# Tuning an antibody against an archaeal CBS domain protein

The starting design is an antibody Fv modelled against a CBS domain-containing protein from Archaea.

Target sequence: MLVRDVMVNDVVSVDAEATLNETCRIMGEKHVGSVIVTKSGKPEGIFTERDLLSKVITKNVDIGRGRVKDYMSAPLTVIRPDYELKEAARAMTQLHIRRLPVVENDRLVGIITSSDIVRAIANDPLEI

Starting design: VH: EVQLVESGGGLVQPGGSLRLSCAASGFDISNYFMHWVRQAPGKGLEWVASILPRIGRTSYADSVKGRFTISADTSKNTAYLQMNSLRAEDTAVYYCARDGSRFPGGGFQYWGQGTLVTVSS VL: DIQMTQSPSSLSASVGDRVTITCRASQSIDFNLAWYQQKPGKAPKLLIYSADILQSGVPSRFSGSRSGTDFTLTISSLQPEDFATYYCQQTLFSEDGVMTFGQGTKVEIK

Structures and binding changes alike are computed, not measured. Numbering runs sequentially along each chain, and residues without a heavy-chain or light-chain label belong to the target.

The heavy chain covers the target's Pro75–Arg80 loop stretch and a helix end around Gln94, Leu95 and His96. The light chain meets Arg80, Asp82, Tyr83, Glu84 and Arg90.

## Heavy-chain S101I, light-chain F31L

Would this mutant hold the target more firmly? Yes, the prediction is a firmer hold, and it becomes the working design.

Heavy-chain Ile101 brushes Thr77 and Leu95, where serine made no steady contact. Light-chain Leu31 keeps Asp82 but gives up Arg80 and Tyr83, while light-chain Phe93 gains Gln94. Extra nonpolar contact near the helix may help, though neither substitution is tested alone.

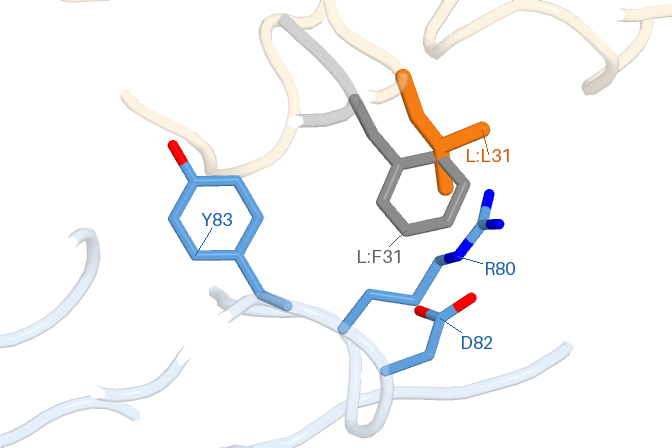
Light-chain F31L beside target Arg80, Asp82 and Tyr83, with the old side chain gray, the new orange and the target blue. Dashes in these pictures mark polar contacts in a single prediction; the text follows the consensus of the predictions, so the two can differ.

## Heavy-chain Y32G/F103K

Does this pair damage the interface? Yes, predicted binding suffers badly.

Heavy-chain Tyr32 rested on Pro75 and heavy-chain Phe103 on Ile79; the mutant cannot be placed reliably. Removing one ring and swapping another for a charge plausibly strips cover from these nonpolar residues.

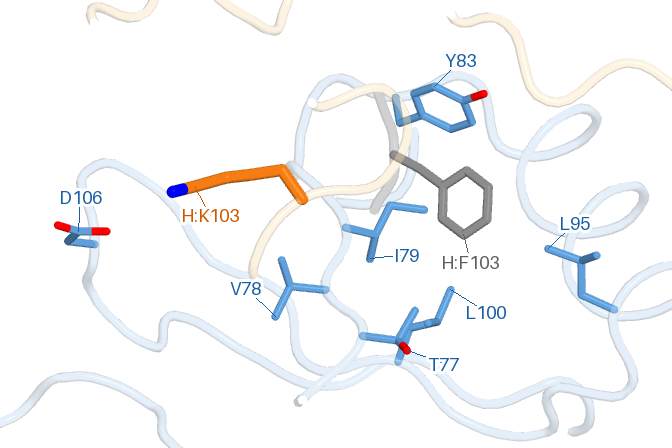
Heavy-chain F103K laid onto the earlier pose, near target Val78 and Ile79.

## Heavy-chain R54V/I55N

Is this an upgrade over the working design? No, it is a large predicted downgrade.

Heavy-chain Val54 loses arginine's hydrogen bond to the Leu95 backbone. Heavy-chain Asn55 only grazes Leu95, where isoleucine lay against both Leu95 and His96. A polar amide probably suits that patch poorly.

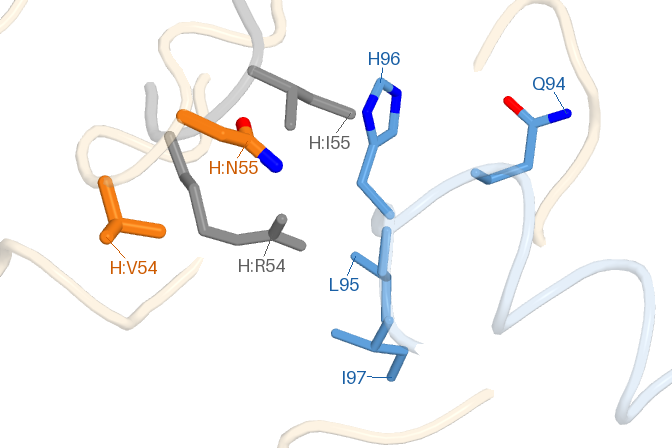
Heavy-chain R54V/I55N beside target Leu95 and His96.

## Heavy-chain I55W/F103L

Is binding diminished in this mutant? Yes, it is predicted to weaken.

Heavy-chain Trp55 keeps His96 but loses Leu95, and heavy-chain Leu103 shifts from Ile79 to Val78. Although heavy-chain Leu52 picks up Leu95, heavy-chain Arg54 loses its hydrogen bond there. Tryptophan's bulk may unsettle the loop.

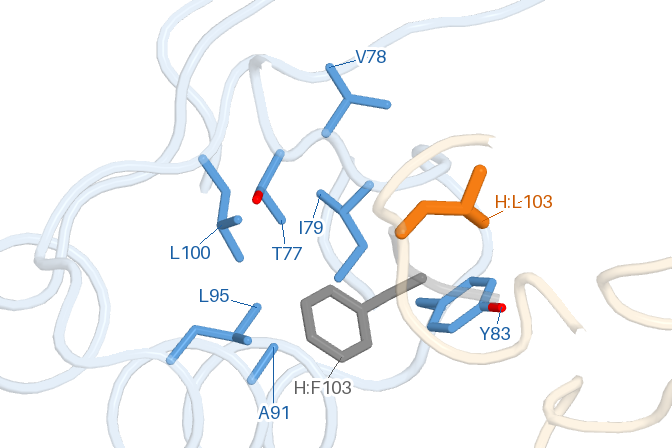
Heavy-chain F103L near target Val78 and Ile79.

## Heavy-chain P104V, light-chain F93L

Would these substitutions tighten the grip? Yes, the modelled grip is firmer, and both carry forward.

Heavy-chain Pro104 only skimmed Tyr83. Valine nestles against Ile79, Tyr83 and Ala91, and its backbone hydrogen-bonds to Tyr83 and the Val78 backbone. Unlike proline, it has a backbone NH to donate, which may explain that pairing.

Light-chain Leu93 adds Ala91 to phenylalanine's Gln94 and Leu95 contacts, and light-chain Asp30 and Asn32 close in on Tyr83. Either substitution could drive the gain.

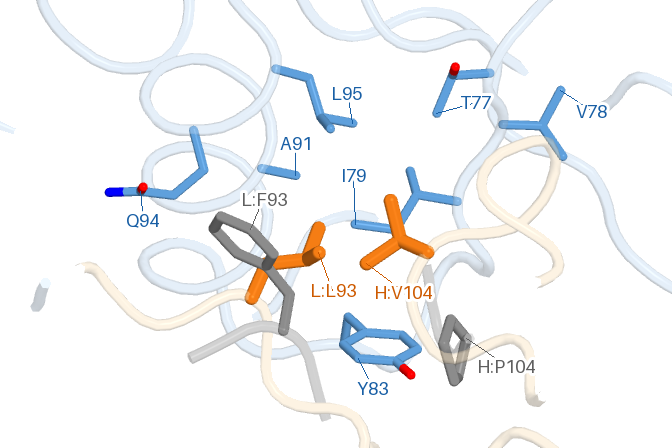
Heavy-chain P104V and light-chain F93L among target Val78, Tyr83, Ala91 and Leu95.

## Heavy-chain R54I, light-chain L31W

Do these changes harm the interface? Yes, binding is expected to fall sharply.

No dependable pose emerges. Isoleucine cannot reproduce heavy-chain Arg54's hydrogen bond to Leu95, and tryptophan may crowd the spot where light-chain Leu31 now touches Arg80, Asp82 and Tyr83.

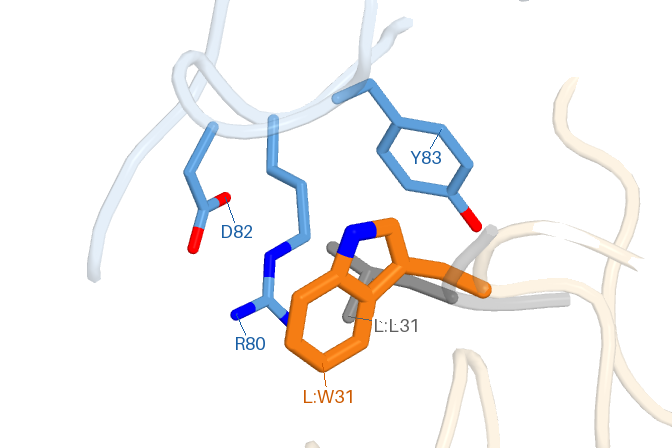
Light-chain L31W laid onto the earlier pose, beside target Arg80, Asp82 and Tyr83.

## Heavy-chain R102Y, light-chain I53S

Is this mutant a step up? No, it is a predicted sideways move, and the working design stays.

Heavy-chain Tyr102 trades arginine's hydrogen bond to the Leu76 backbone for contact with Pro75. Its backbone pairing with Val78 survives, perhaps what matters most here. Light-chain Ser53 hydrogen-bonds to Arg80, which isoleucine leaned against.

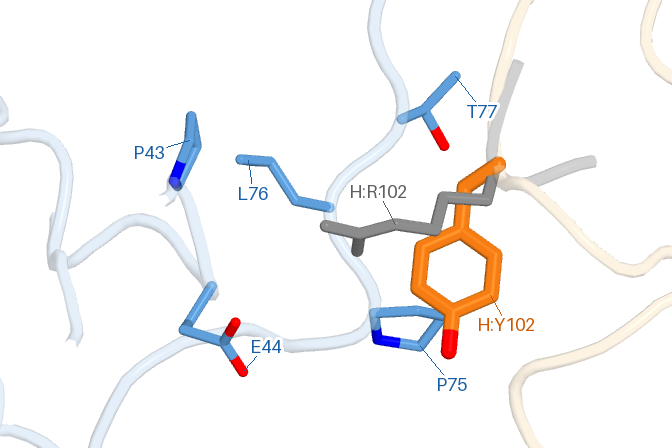
Heavy-chain R102Y near target Pro75 and Leu76.

## Heavy-chain F103M, light-chain L93A

Does this pair diminish binding? No, computed binding is about level, and neither is kept.

Heavy-chain Met103 touches Val78 as phenylalanine did. Light-chain Ala93 gives up packing against Ala91, Gln94 and Leu95, but new backbone hydrogen bonds from light-chain Ala93 and Ser94 to Gln94 may compensate.

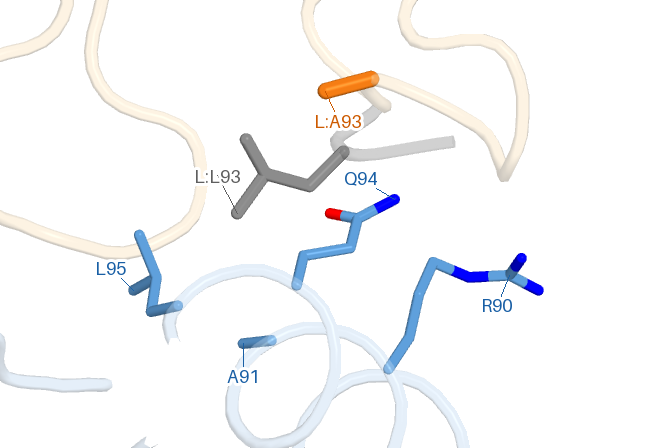
Light-chain L93A beside target Ala91, Gln94 and Leu95.

## Heavy-chain R57K/R102Y

Would this mutant hold on more firmly? No, the predicted hold is much as before, so it is set aside.

Heavy-chain Lys57 retains a hydrogen bond to Gln94, though not arginine's packing or bond to its backbone. Heavy-chain Tyr102 exchanges Leu76 for Pro43 and still pairs with Val78. The surviving bonds apparently suffice.

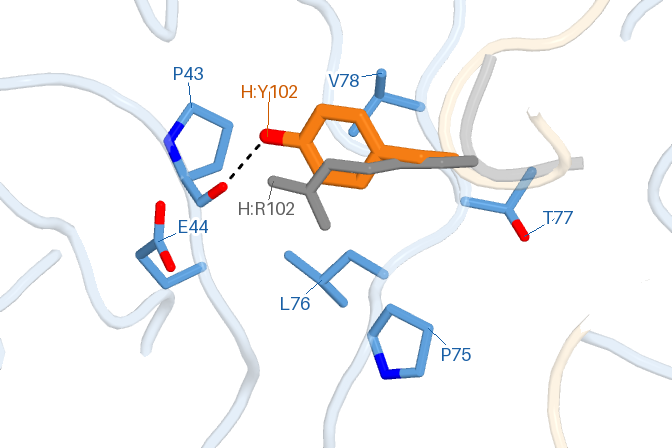
Heavy-chain R102Y near target Pro43 and Val78.

## Light-chain S94T/M99Y

Do these substitutions hurt the interface? No, modelled binding holds, leaving the working design unchanged.

Light-chain Thr94 grazes Arg90 and Gln94 just as serine did, and light-chain position 99 makes no lasting contact either way. Both seem peripheral.

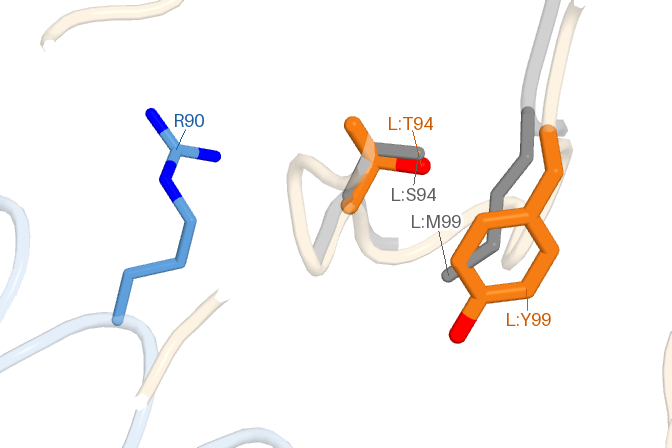
Light-chain S94T/M99Y with target Arg90.

## Heavy-chain R102Y, light-chain S94T

Is this combination an upgrade? No, it is predicted to tie and is not adopted.

Heavy-chain Tyr102 rests on Leu76 instead of hydrogen-bonding to it, again preserving the Val78 pairing. Light-chain Thr94 stays marginal, and light-chain Leu93 loses Ala91 at no evident cost.

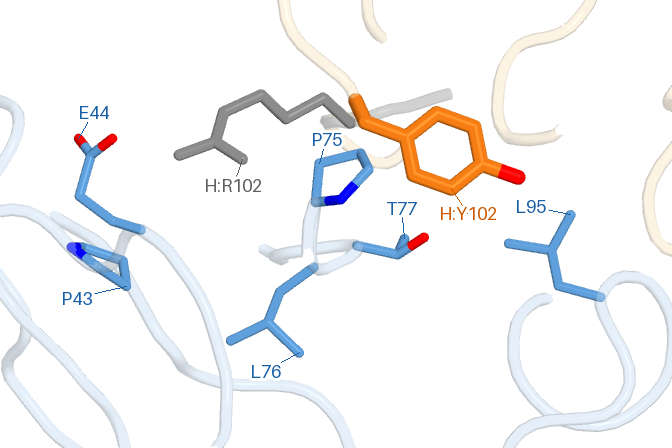
Heavy-chain R102Y near target Leu76 and Thr77.

## Heavy-chain F103L, light-chain S50R

Is binding reduced here? Yes, the prediction is weaker binding.

Heavy-chain Leu103 adds Ile79 and Arg80 to its Val78 contact. Light-chain Arg50 gains a salt bridge to Glu87 but loses serine's backbone hydrogen bond to Arg80. Light-chain Asp30 leaves Tyr83, Glu84 and Glu87 for salt bridges with Lys86 and Arg90. The new charge pairs may not repay the disturbed fit.

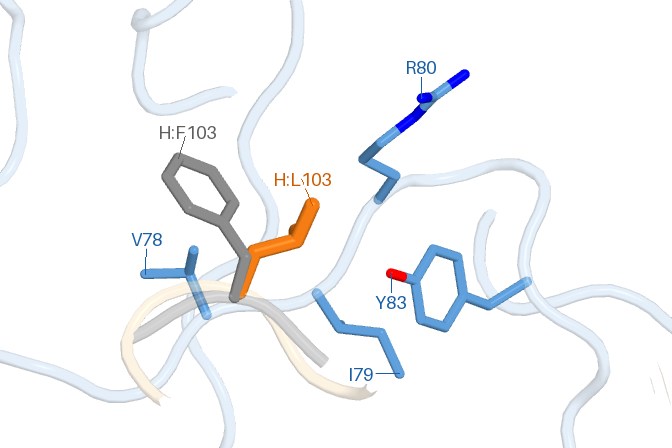
Heavy-chain F103L beside target Val78, Ile79 and Arg80.

## Heavy-chain R54W, light-chain L92F

Would two aromatics give a firmer hold? No, the expected hold is similar, and neither is retained.

Heavy-chain Trp54 merely brushes Leu95, suggesting that arginine's hydrogen bond there is dispensable in this setting. Light-chain Phe92 lies against Arg90 as leucine did.

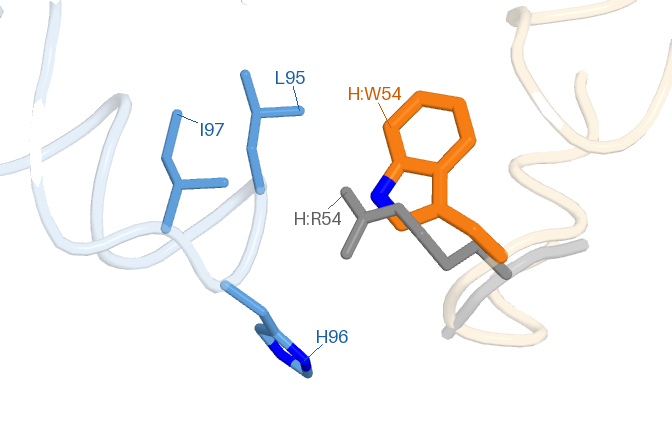
Heavy-chain R54W beside target Leu95, His96 and Ile97.

## Heavy-chain I55V, light-chain D30Y

Does this mutant damage the interface? Yes, binding is predicted to suffer.

The shorter heavy-chain Val55 keeps His96 but loses Leu95. Light-chain Tyr30 removes a negative charge near Glu87, yet its hydrogen bond moves from the Glu84 backbone to that of Asp82, which light-chain Leu31 stops touching. Those losses may outweigh any relief from repulsion.

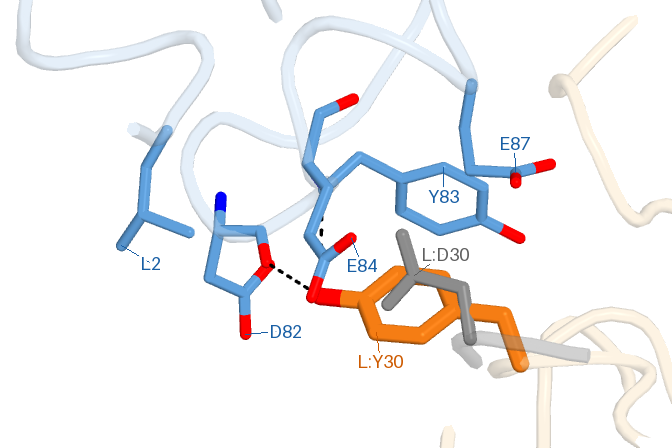
Light-chain D30Y near target Asp82, Glu84 and Glu87.

## Heavy-chain G105I, light-chain L93Y

Are these larger side chains an upgrade? No, they are a computed downgrade.

Heavy-chain Ile105 loses glycine's faint touch on Tyr83, and neighboring heavy-chain Val104 loses both its packing and hydrogen bond there. Light-chain Tyr93 keeps Gln94 and Leu95 but not Ala91. Added bulk may pry this region apart.

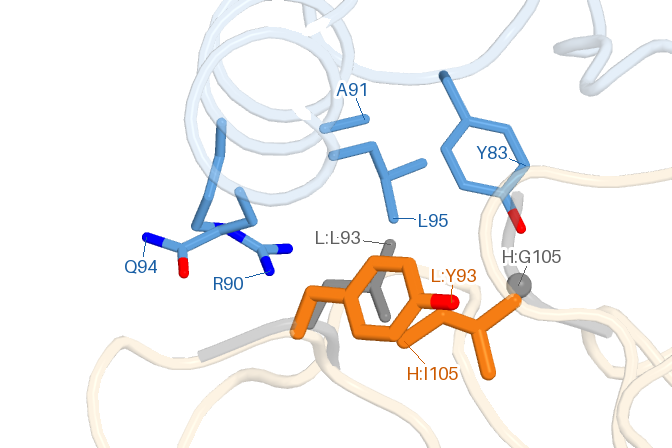
Heavy-chain G105I and light-chain L93Y near target Tyr83, Ala91 and Leu95.

## Heavy-chain R57M, light-chain D52S

Is binding diminished by this pair? Yes, predicted binding drops steeply.

The mutant finds no convincing placement. Methionine cannot replace heavy-chain Arg57's hydrogen bonds to Gln94, nor serine light-chain Asp52's salt bridge to Arg80. Either loss could be responsible.

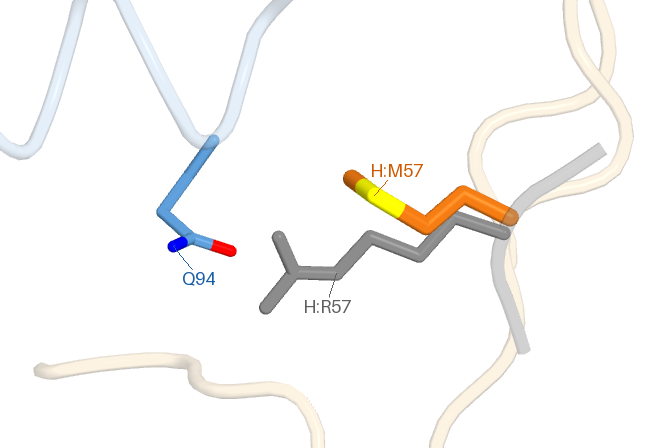
Heavy-chain R57M laid onto the earlier pose, beside target Gln94.

## What this target wants

The best design combines heavy-chain S101I/P104V with light-chain F31L/F93L. Its predicted binding is far better than the start's, with moderate confidence in the modelled interface.

Final design: VH: EVQLVESGGGLVQPGGSLRLSCAASGFDISNYFMHWVRQAPGKGLEWVASILPRIGRTSYADSVKGRFTISADTSKNTAYLQMNSLRAEDTAVYYCARDGIRFVGGGFQYWGQGTLVTVSS VL: DIQMTQSPSSLSASVGDRVTITCRASQSIDLNLAWYQQKPGKAPKLLIYSADILQSGVPSRFSGSRSGTDFTLTISSLQPEDFATYYCQQTLLSEDGVMTFGQGTKVEIK

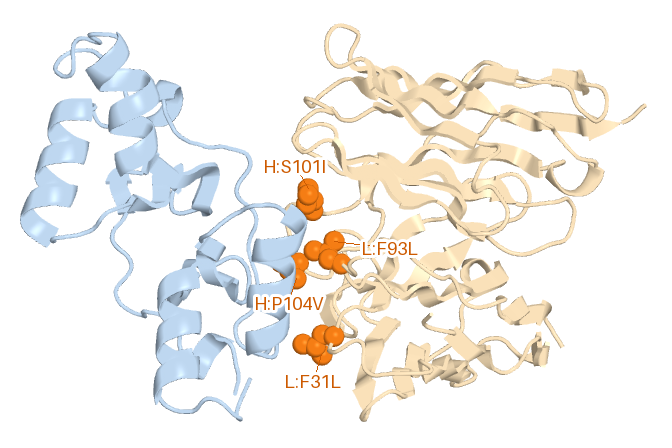
The final complex, with the target pale blue, the binder pale orange and changed side chains as orange spheres.

Because substitutions come in pairs, single-position preferences are inferences. The predictions favor backbone pairing with Val78 through heavy-chain positions 102 and 104. Arginine or tyrosine serves at the first, while valine at the second reaches Ile79, Tyr83 and Ala91. Between them, phenylalanine or methionine is tolerated; leucine and lysine appear only in poorer mutants.

Near the helix end, they favor heavy-chain Ile55 against Leu95, arginine or lysine at heavy-chain position 57 for Gln94, and leucine or alanine at light-chain position 93. Around Arg80 and Tyr83, they favor keeping light-chain Asp30, Leu31, Asn32, Ser50 and Asp52.

They argue against bulk at heavy-chain position 105, tryptophan at light-chain position 31, and removing the polar partners of Gln94 and Arg80 together. Preserving the close fit around Tyr83 looks more valuable than adding salt bridges nearby.